# Substitutions in an antibody Fv against a MoaD family protein

A surface that mixes acidic, basic and nonpolar side chains poses an awkward chemical problem: a binder must cover the greasy parts without stranding a charge or a hydrogen-bonding group. This site, on a MoaD family protein from a Nitrososphaeria archaeon, was such a surface, spread over a helix and the adjoining strand and loops.

Target sequence: MGIRVKLYSRLKEIAGKDEIILNQVPRNVGELIESISRTFGEEFRKAVYQEERLRDNLMILVNGHSIKLLKGIETPLTEDDNVSIDVIDLVEIIGGG

Starting Fv: VH: QVQLQESGPGLVAPSQSLSITCTVSGFSLTSSYINWVRQPPGKGLEWLGMIFSRGGTAYNSALKSRLSISKDNSKSQVFLKMNSLHTDDTARYYCAREVSPGGLYWGQGTTLTVSS VL: DIVLTQSPASLSASVGETVTITCRASGNADGKLAWYQQKQGKSPQLLVYSASKLADGVPSRFSGSGSGTQYSLKINSLQPEDFGSYYCQHFYPDSITFGGGTKLEIK

The predicted pose of the binder on its target:
């Protein structure tokens, strides 16, 4: 019932939990991110937004499909969708390879 | 200075619709979350719903079928509409800005009486 | 949704006393709890957010505490202006709920 949201990496650490269930269905991914960011405060907002735009290093999946291959933040959501949100930080490569 | 001021019809007959306007100043609706809360005479607080900075809404599930919240960012106004009024909808209606995680800064409220 | 149960529903106390109002959540509120003061005929005013953080301008005689399902508002050395109603509030990403209120009256 609702939307299941899984958080990974430092988003999980900031939120202090790895799963949130929304009881109401946001119209799209952008609204979902906004509602969750409201809940977990400034550190969470900084992890997902830069200058009021979603950061390029977020990996957001709706039912296993990247929103970059859908409608981005305008990707519609429906009852019982599963959304995962991860932050992909660049890792410095040591040794060449 | 942050201000929120509600204005509404004051008195409405049962079965009619309510429209209340919250006019804000001192902050932008494009970066704020606005909640609506009501308080029947002598009773506690009941959350009605909210509008997010990007225009998404969430509602009290018991009232959702009768509620609509919208806004006009350029006019600094938020609107609450409620259909099919009952005498039990008599209350003071507040709009409130979120100023911390979940913490609210309230307007003065406007009274609605639903009576024949 | 989480249901909030405040106790006591009403309380009489004298100026100078210390009082504690409690708010019990039906499930883990995760510290997402605020307290409001409402004086007769006025709108609610934020006292505490995030369970224990004092809002700007609120006197230090007010303090909030708690975690999980149990939260408290403590008022040290009551002043005449502290009488009125108090509400706890929990928020979830897509909803807000309020406790039933506690009326604090002068003895």
């Amino acid at each position: 019932m609702g939307i299941r949201v899984k958080l990974y990496s430092r988003l999980k650490e900031i939120a202090g939990k790895d799963e949130i269930i929304l009881n109401q269905v946001p119209r799209n991914v952008g609204e979902l991110i906004e509602s969750i960011s409201r809940t977990f405060g400034e550190e969470f907002r900084k992890a997902v937004y830069q200058e009021e735009r979603l950061r390029d290093n977020l990996m957001i999946l709706v039912n296993g499909h990247s929103i970059k291959l859908l409608k981005g933040i305008e990707t519609p959501l429906t009852e019982d969708d599963n959304v995962s949100i991860d932050v992909i930080d660049l890792v410095e490569i040591i040794g060449g390879g | 200075q942050v201000q929120l001021q509600e204005s509404g019809p004051g008195l409405v007959a049962p079965s009619q619709s309510l429209s209340i306007t919250c006019t804000v100043s001192g902050f932008s609706l494009t970066s704020s979350y606005i909640n609506w809360v009501r308080q029947p005479p002598g009773k506690g607080l009941e959350w009605l719903g909210m509008i997010f900075s990007r225009g998404g809404t969430a509602y009290n599930s018991a009232l959702k079928s009768r509620l609509s919240i919208s806004k006009d960012n350029s006019k600094s106004q938020v609107f609450l509409k409620m259909n099919s009024l009952h005498t039990d909808d008599t209350a003071r209606y507040y709009c409130a800005r979120e100023v911390s995680p979940g913490g609210l800064y309230w307007g003065q409220g406007t009274t609605l009486t639903v009576s024949s | 949704d989480i249901v909030l149960t405040q106790s006591p529903a009403s309380l009489s106390a004298s100026v100078g006393e210390t009082v504690t109002i409690t708010c019990r959540a039906s499930g883990n509120a995760d510290g997402k709890l605020a307290w409001y003061q409402q004086k007769q005929g006025k709108s609610p005013q934020l006292l505490v957010y995030s369970a224990s953080k004092l809002a700007d301008g609120v006197p230090s005689r007010f303090s909030g505490s708690g975690s999980g399902t149990q939260y408290s508002l403590k008022i040290n050395s009551l002043q005449p202006e502290d009488f009125g109603s108090y509400y706890c509030q929990h928020f979830y990403p897509d909803s807000i709920t309020f406790g039933g209120g506690t009326k604090l009256e002068i003895k």

All structures and binding effects described here came from computation, not experiment. H: and L: mark the antibody's heavy and light chains, each numbered sequentially, and unprefixed residues belong to the target. Each variant was compared with the parent sequence, the best design up to that point.

## L:P93Y

Tyrosine at this CDR-L3 position gave a predicted loss. L:Pro93 had rested against Leu22, Ser35 and Thr39. The larger ring reached Ile20 and Phe40 and hydrogen-bonded to Lys17, but proline's backbone rigidity may have been worth more than the added contacts.

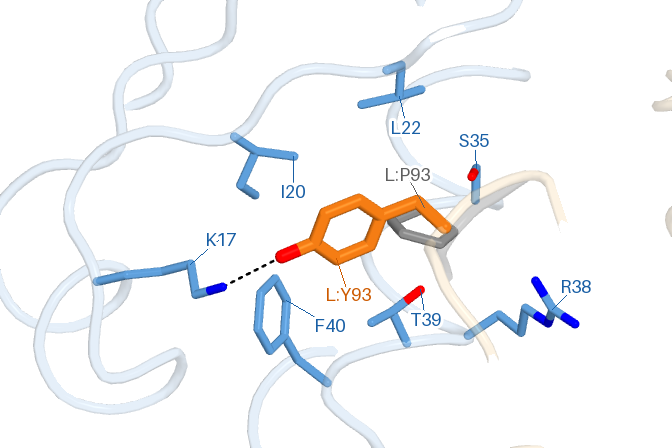
L:P93Y near Lys17, Ile20, Leu22, Thr39 and Phe40, with the old side chain gray, the new one orange and target residues blue. The close-ups each come from a single predicted structure, whose polar contacts are dashed; the description keeps to bonds found in a majority of the models.

## H:G56S

A large predicted loss followed this CDR-H2 substitution. H:Gly56 had only grazed Arg27 and Glu31, yet with serine the complex could not be modelled reliably. Those faint contacts did not explain the result.

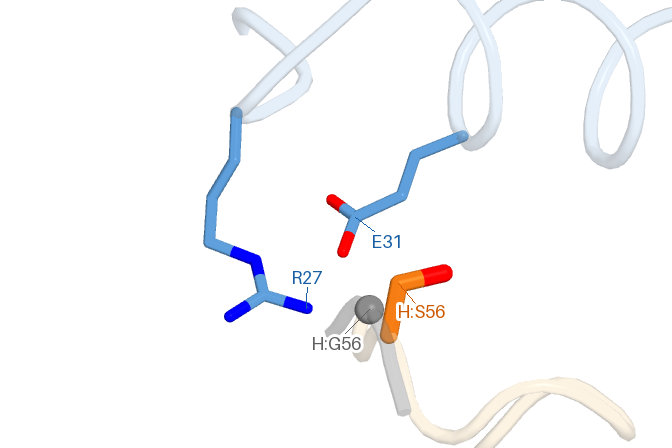
H:G56S beside Arg27 and Glu31.

## L:F91L

Leucine produced a predicted gain and was carried forward. L:Phe91 in CDR-L3 had touched Thr39, while leucine met both Thr39 and Arg38. A smaller, branched hydrocarbon probably fitted this spot more comfortably than a flat ring.

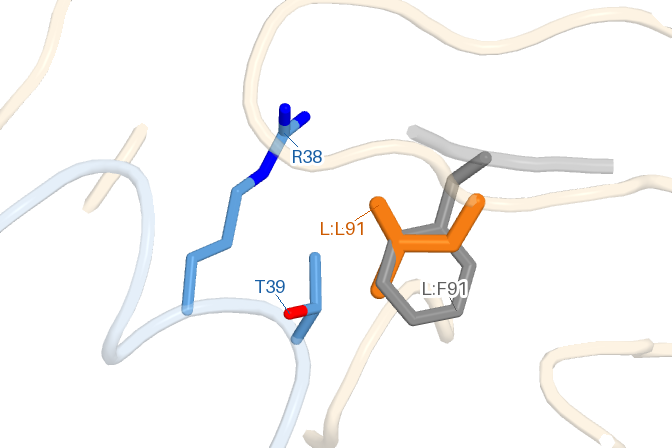
L:F91L with Arg38 and Thr39.

## H:E98R and L:D94E

This pair brought a large predicted loss, with no dependable binding geometry. In the parent sequence, H:Glu98 of CDR-H3 formed a salt bridge with Arg38, and L:Asp94 of CDR-L3 hydrogen-bonded to the backbone of Asn23 and Gln24. Charge reversal beside Arg38 was a plausible cause, but the two substitutions were not separated.

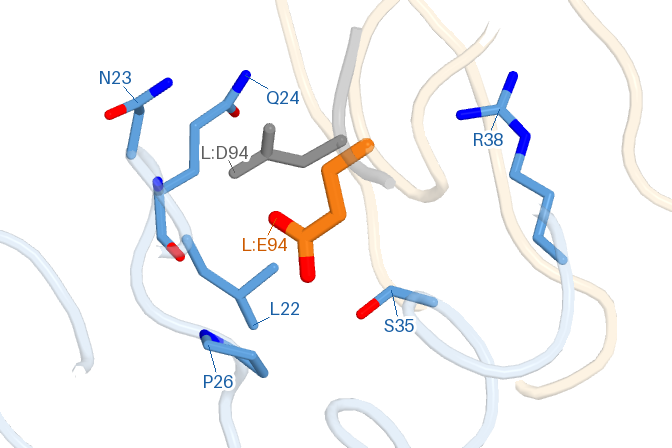
L:D94E near Asn23 and Gln24, with the variant superimposed on the parent's pose.

## L:L91K

Lysine led to a large predicted loss. Where L:Leu91 had offered neutral surface to Arg38 and Thr39, it gave up Thr39 and placed a positive charge beside Arg38. Repulsion was the likely penalty.

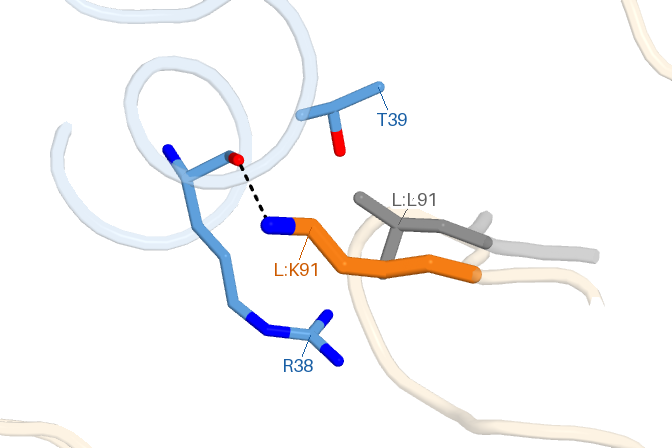
L:L91K next to Arg38 and Thr39.

## H:Y33R

The predicted loss from arginine in CDR-H1 was large. H:Tyr33 had lain against Glu34 and Arg38. Arginine kept both contacts and formed a salt bridge with Glu34, but it also approached Arg38 and Arg45. One attractive pair apparently could not pay for two like-charged neighbours and the missing ring.

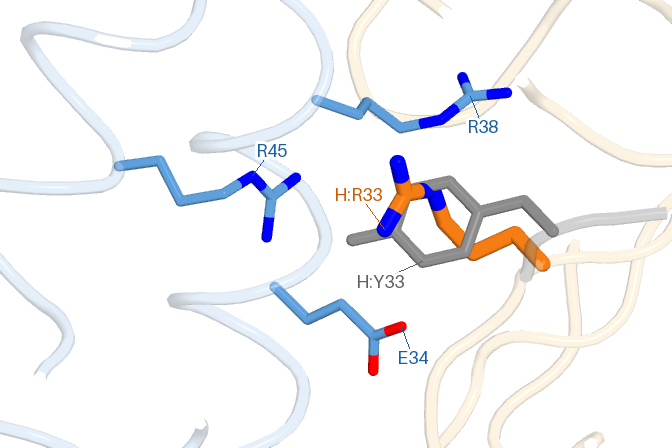
H:Y33R among Glu34, Arg38 and Arg45.

## H:F52L

This CDR-H2 substitution yielded a predicted gain and joined the parent sequence. H:Phe52 had covered Glu34, Ser35 and Arg38, and leucine kept the first two. Elsewhere, L:Asp94 settled against Leu22 while L:Leu91 left Arg38. Less bulk may have let the loops seat better, though the contacts alone did not establish this.

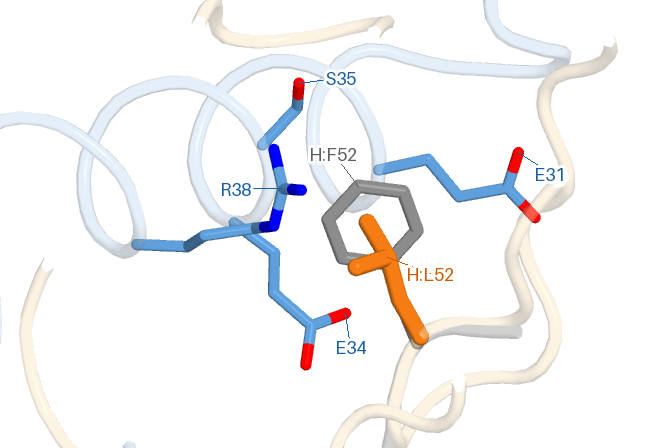
H:F52L alongside Glu34, Ser35 and Arg38.

## H:G56Y

Replacing the glycine with tyrosine resulted in a predicted loss. The ring filled space against Pro26, Glu31 and Ser35, and H:Arg54 gained a backbone hydrogen bond to Arg27. The enlarged interface gave no obvious reason for the decline.

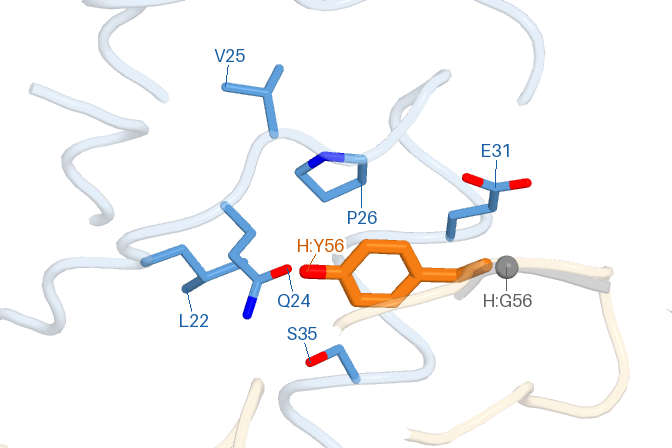
H:G56Y near Pro26, Glu31 and Ser35.

## H:G56Y and L:Y92R

Together these gave a predicted gain, and both were kept. H:Tyr56 again lay against Pro26, Glu31 and Ser35, now also hydrogen-bonding to the Gln24 backbone. In CDR-L3, L:Arg92 preserved the old tyrosine's hydrogen bonds to the Ile21 backbone and Arg38, but not its nonpolar contact with Ile21.

Since H:G56Y alone had been a predicted loss on the same parent, L:Y92R made the difference in this background. It was never tested alone, so the two may have depended on each other.

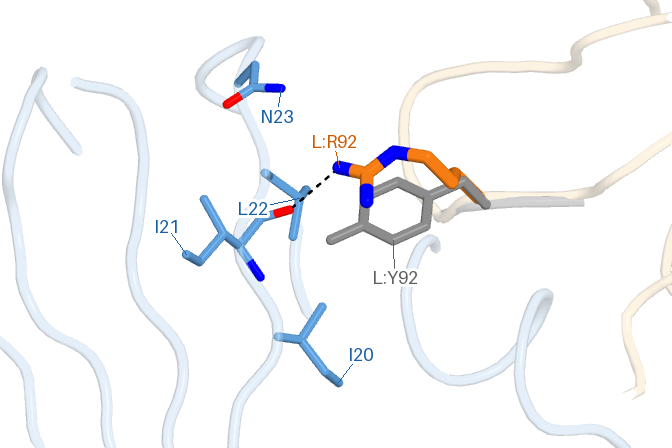
L:Y92R beside Ile20, Ile21, Leu22 and Asn23.

## L:I96L

The prediction was essentially unchanged, and isoleucine stayed. L:Ile96 in CDR-L3 had only brushed Arg38, and leucine made no lasting target contact. Exchanging isomers at such a marginal position seemed to matter little.

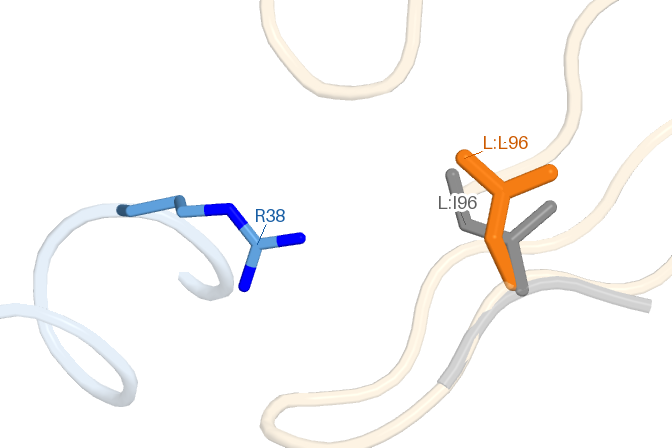
L:I96L near Arg38.

## H:Y56T

Threonine caused a predicted loss. It retained Glu31 and added hydrogen bonds to Glu34, but surrendered tyrosine's contacts with Pro26, Ser35 and the Gln24 backbone. In this parent sequence, the long reach of the phenol was probably more useful than a short polar group.

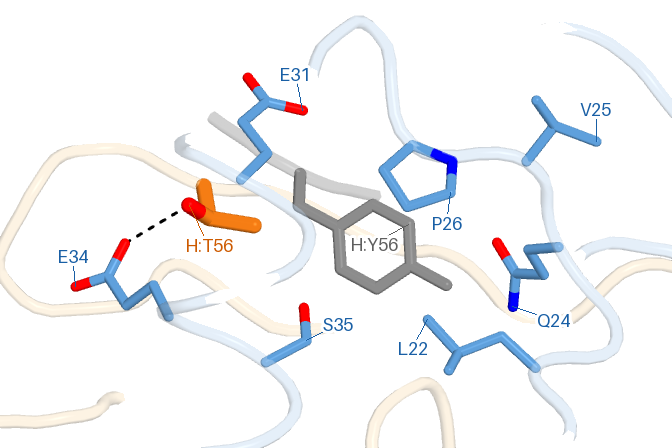
H:Y56T with Gln24, Pro26, Glu31, Glu34 and Ser35.

## H:R54G and L:P93A

A large predicted loss accompanied this pair. Glycine in CDR-H2 kept a backbone hydrogen bond to Glu34, but lost H:Arg54's bond to Arg27 and its packing along Gly30, Glu31 and Glu34. L:Ala93 held on to Leu22 and the backbone hydrogen bonds, trading packing at Ser35 and Thr39 for Ile36. Both substitutions removed surface and could have loosened their loops, so neither could be singled out.

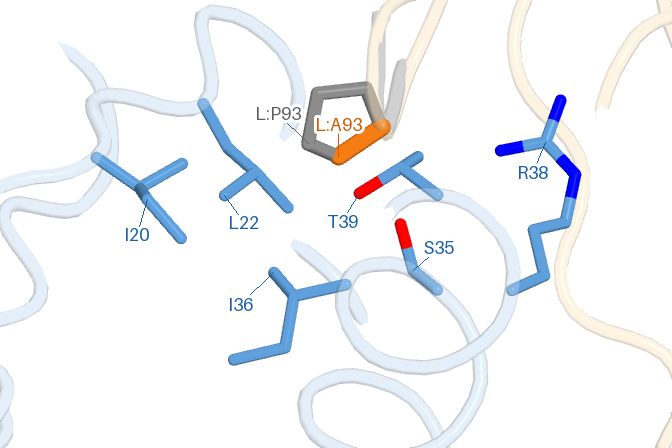
L:P93A among Leu22, Ser35, Ile36, Arg38 and Thr39.

## H:Y33L

Leucine here meant a large predicted loss. It touched Arg38 but no longer Glu34, and H:Met50 and H:Glu98 also lost their packing against Arg38. Taken with H:Y33R, this suggested a need for a broad, neutral ring that could span both charged side chains.

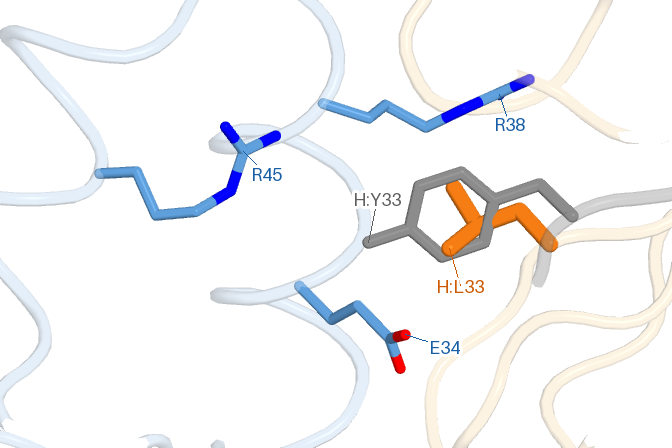
H:Y33L facing Glu34, Arg38 and Arg45.

## H:E98R and L:D30Y

The outcome was a large predicted loss, and the Fv found no trustworthy placement. The pair removed two salt-bridging groups: H:Glu98, paired with Arg38, and L:Asp30 of CDR-L1, paired with Lys17. Both variants containing H:E98R had now behaved alike, which implicated it without isolating it.

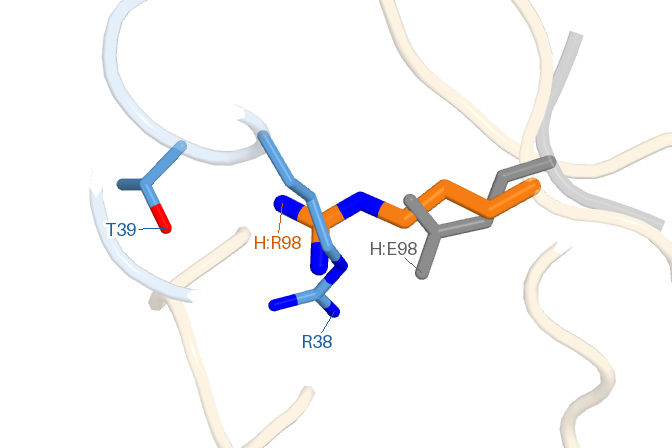
H:E98R near Arg38 and Thr39, with the variant superimposed on the parent's pose.

## L:K32Y

This CDR-L1 substitution was neutral in the prediction and was not adopted. L:Lys32 had leaned on Thr39 and Phe40. Tyrosine kept Phe40 and exchanged Thr39 for a hydrogen bond to the Ala15 backbone, apparently an even trade.

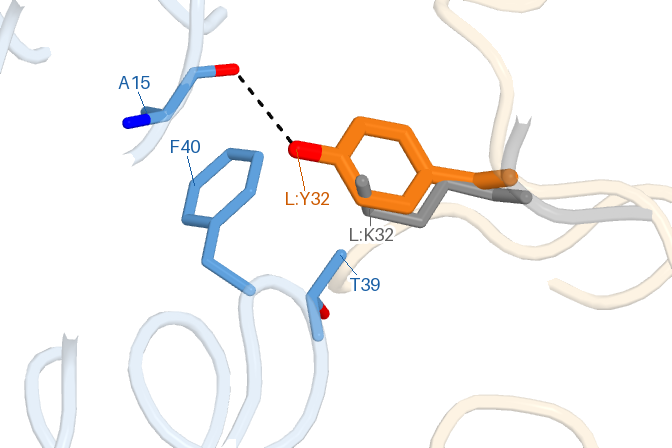
L:K32Y with Ala15, Thr39 and Phe40.

## H:S53T and H:Y56H

These two CDR-H2 substitutions combined for a large predicted loss. H:Thr53 maintained serine's hydrogen bond to Glu34 and added one through its backbone. H:His56 still met Pro26 and Glu31, but not Ser35 or the Gln24 backbone. The shorter ring may have been responsible, although crowding by threonine's methyl group could not be excluded.

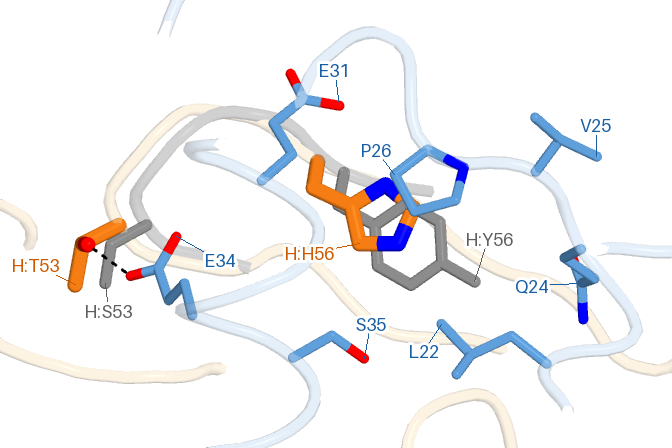
H:S53T and H:Y56H near Gln24, Pro26, Glu31, Glu34 and Ser35.

## H:A58T

Threonine brought neither a predicted gain nor a loss, so alanine remained. Both sat against Gln24. H:Tyr56 picked up Leu22 while L:Asp94 lost a backbone hydrogen bond to Gln24, changes that may have cancelled.

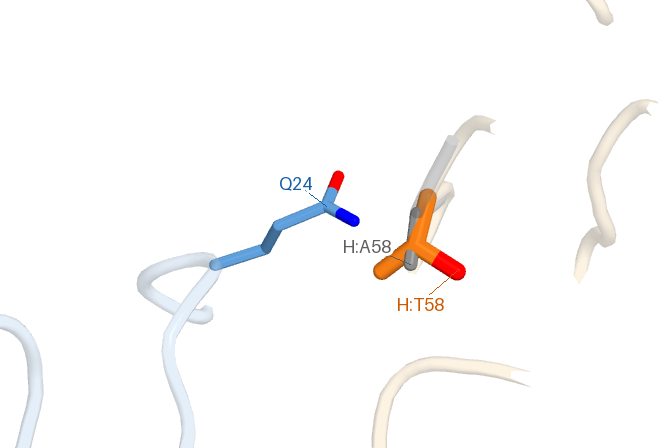
H:A58T beside Gln24.

## L:D94Y

With tyrosine came a large predicted loss. L:Asp94 had touched Leu22 and hydrogen-bonded to the backbone of Asn23 and Gln24. The ring instead lay against Gln24, Glu31 and Ser35 and hydrogen-bonded to Glu31, while H:Arg54 lost its contacts with Arg27, Gly30 and Glu31. A compact carboxylate seemed better suited to the target's exposed backbone.

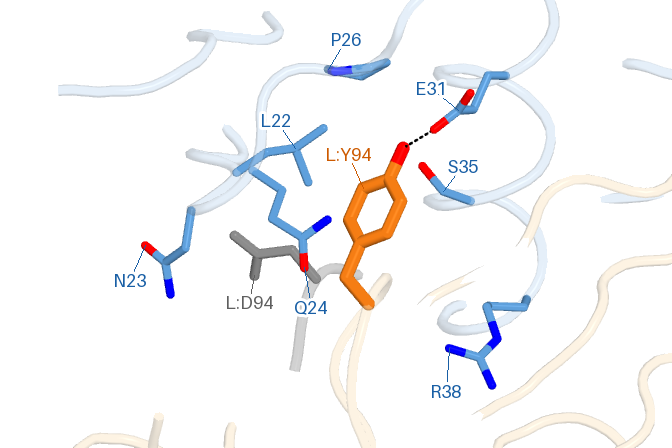
L:D94Y among Asn23, Gln24, Glu31 and Ser35.

## The resulting design

The best design carried H:F52L, H:G56Y, L:F91L and L:Y92R. It showed a large predicted gain over the starting Fv, with a confidently modelled interface.

Final Fv: VH: QVQLQESGPGLVAPSQSLSITCTVSGFSLTSSYINWVRQPPGKGLEWLGMILSRGYTAYNSALKSRLSISKDNSKSQVFLKMNSLHTDDTARYYCAREVSPGGLYWGQGTTLTVSS VL: DIVLTQSPASLSASVGETVTITCRASGNADGKLAWYQQKQGKSPQLLVYSASKLADGVPSRFSGSGSGTQYSLKINSLQPEDFGSYYCQHLRPDSITFGGGTKLEIK

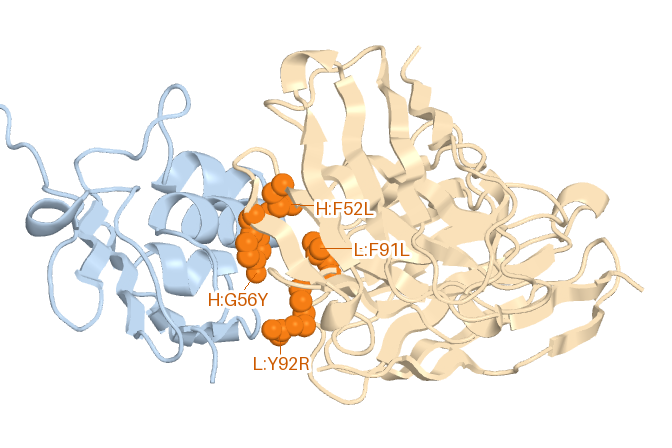
The whole final complex, with the target pale blue, the binder pale orange and side chains that differ from the start as orange spheres.

## What this target asked of a binder

Arg38 was the hub of the modelled interface. The predictions favored surrounding it with an aromatic ring at H:Tyr33, an acid at H:Glu98 and neutral packing from H:Met50. Nearby, leucine was preferred to phenylalanine at both H:52 and L:91. H:Ser53 and H:Arg54 engaged Glu34, and L:Asp30 paired with Lys17, though none of these three was tested alone.

Along the stretch from Ile21 to Gln24, the predictions favored hydrogen bonds to the target backbone from L:Asp94, L:Arg92 and H:Tyr56, with L:Pro93 lying against Leu22. Tyrosine at H:56 belonged in the design only together with L:Arg92. H:58, L:32 and L:96 each tolerated the one alternative tried.

The changes to avoid, on these predictions, were new positive charge beside Arg38, removal of the H:Tyr33 ring, and bulky rings at L:93 or L:94. Additional contacts alone were a poor guide to predicted binding.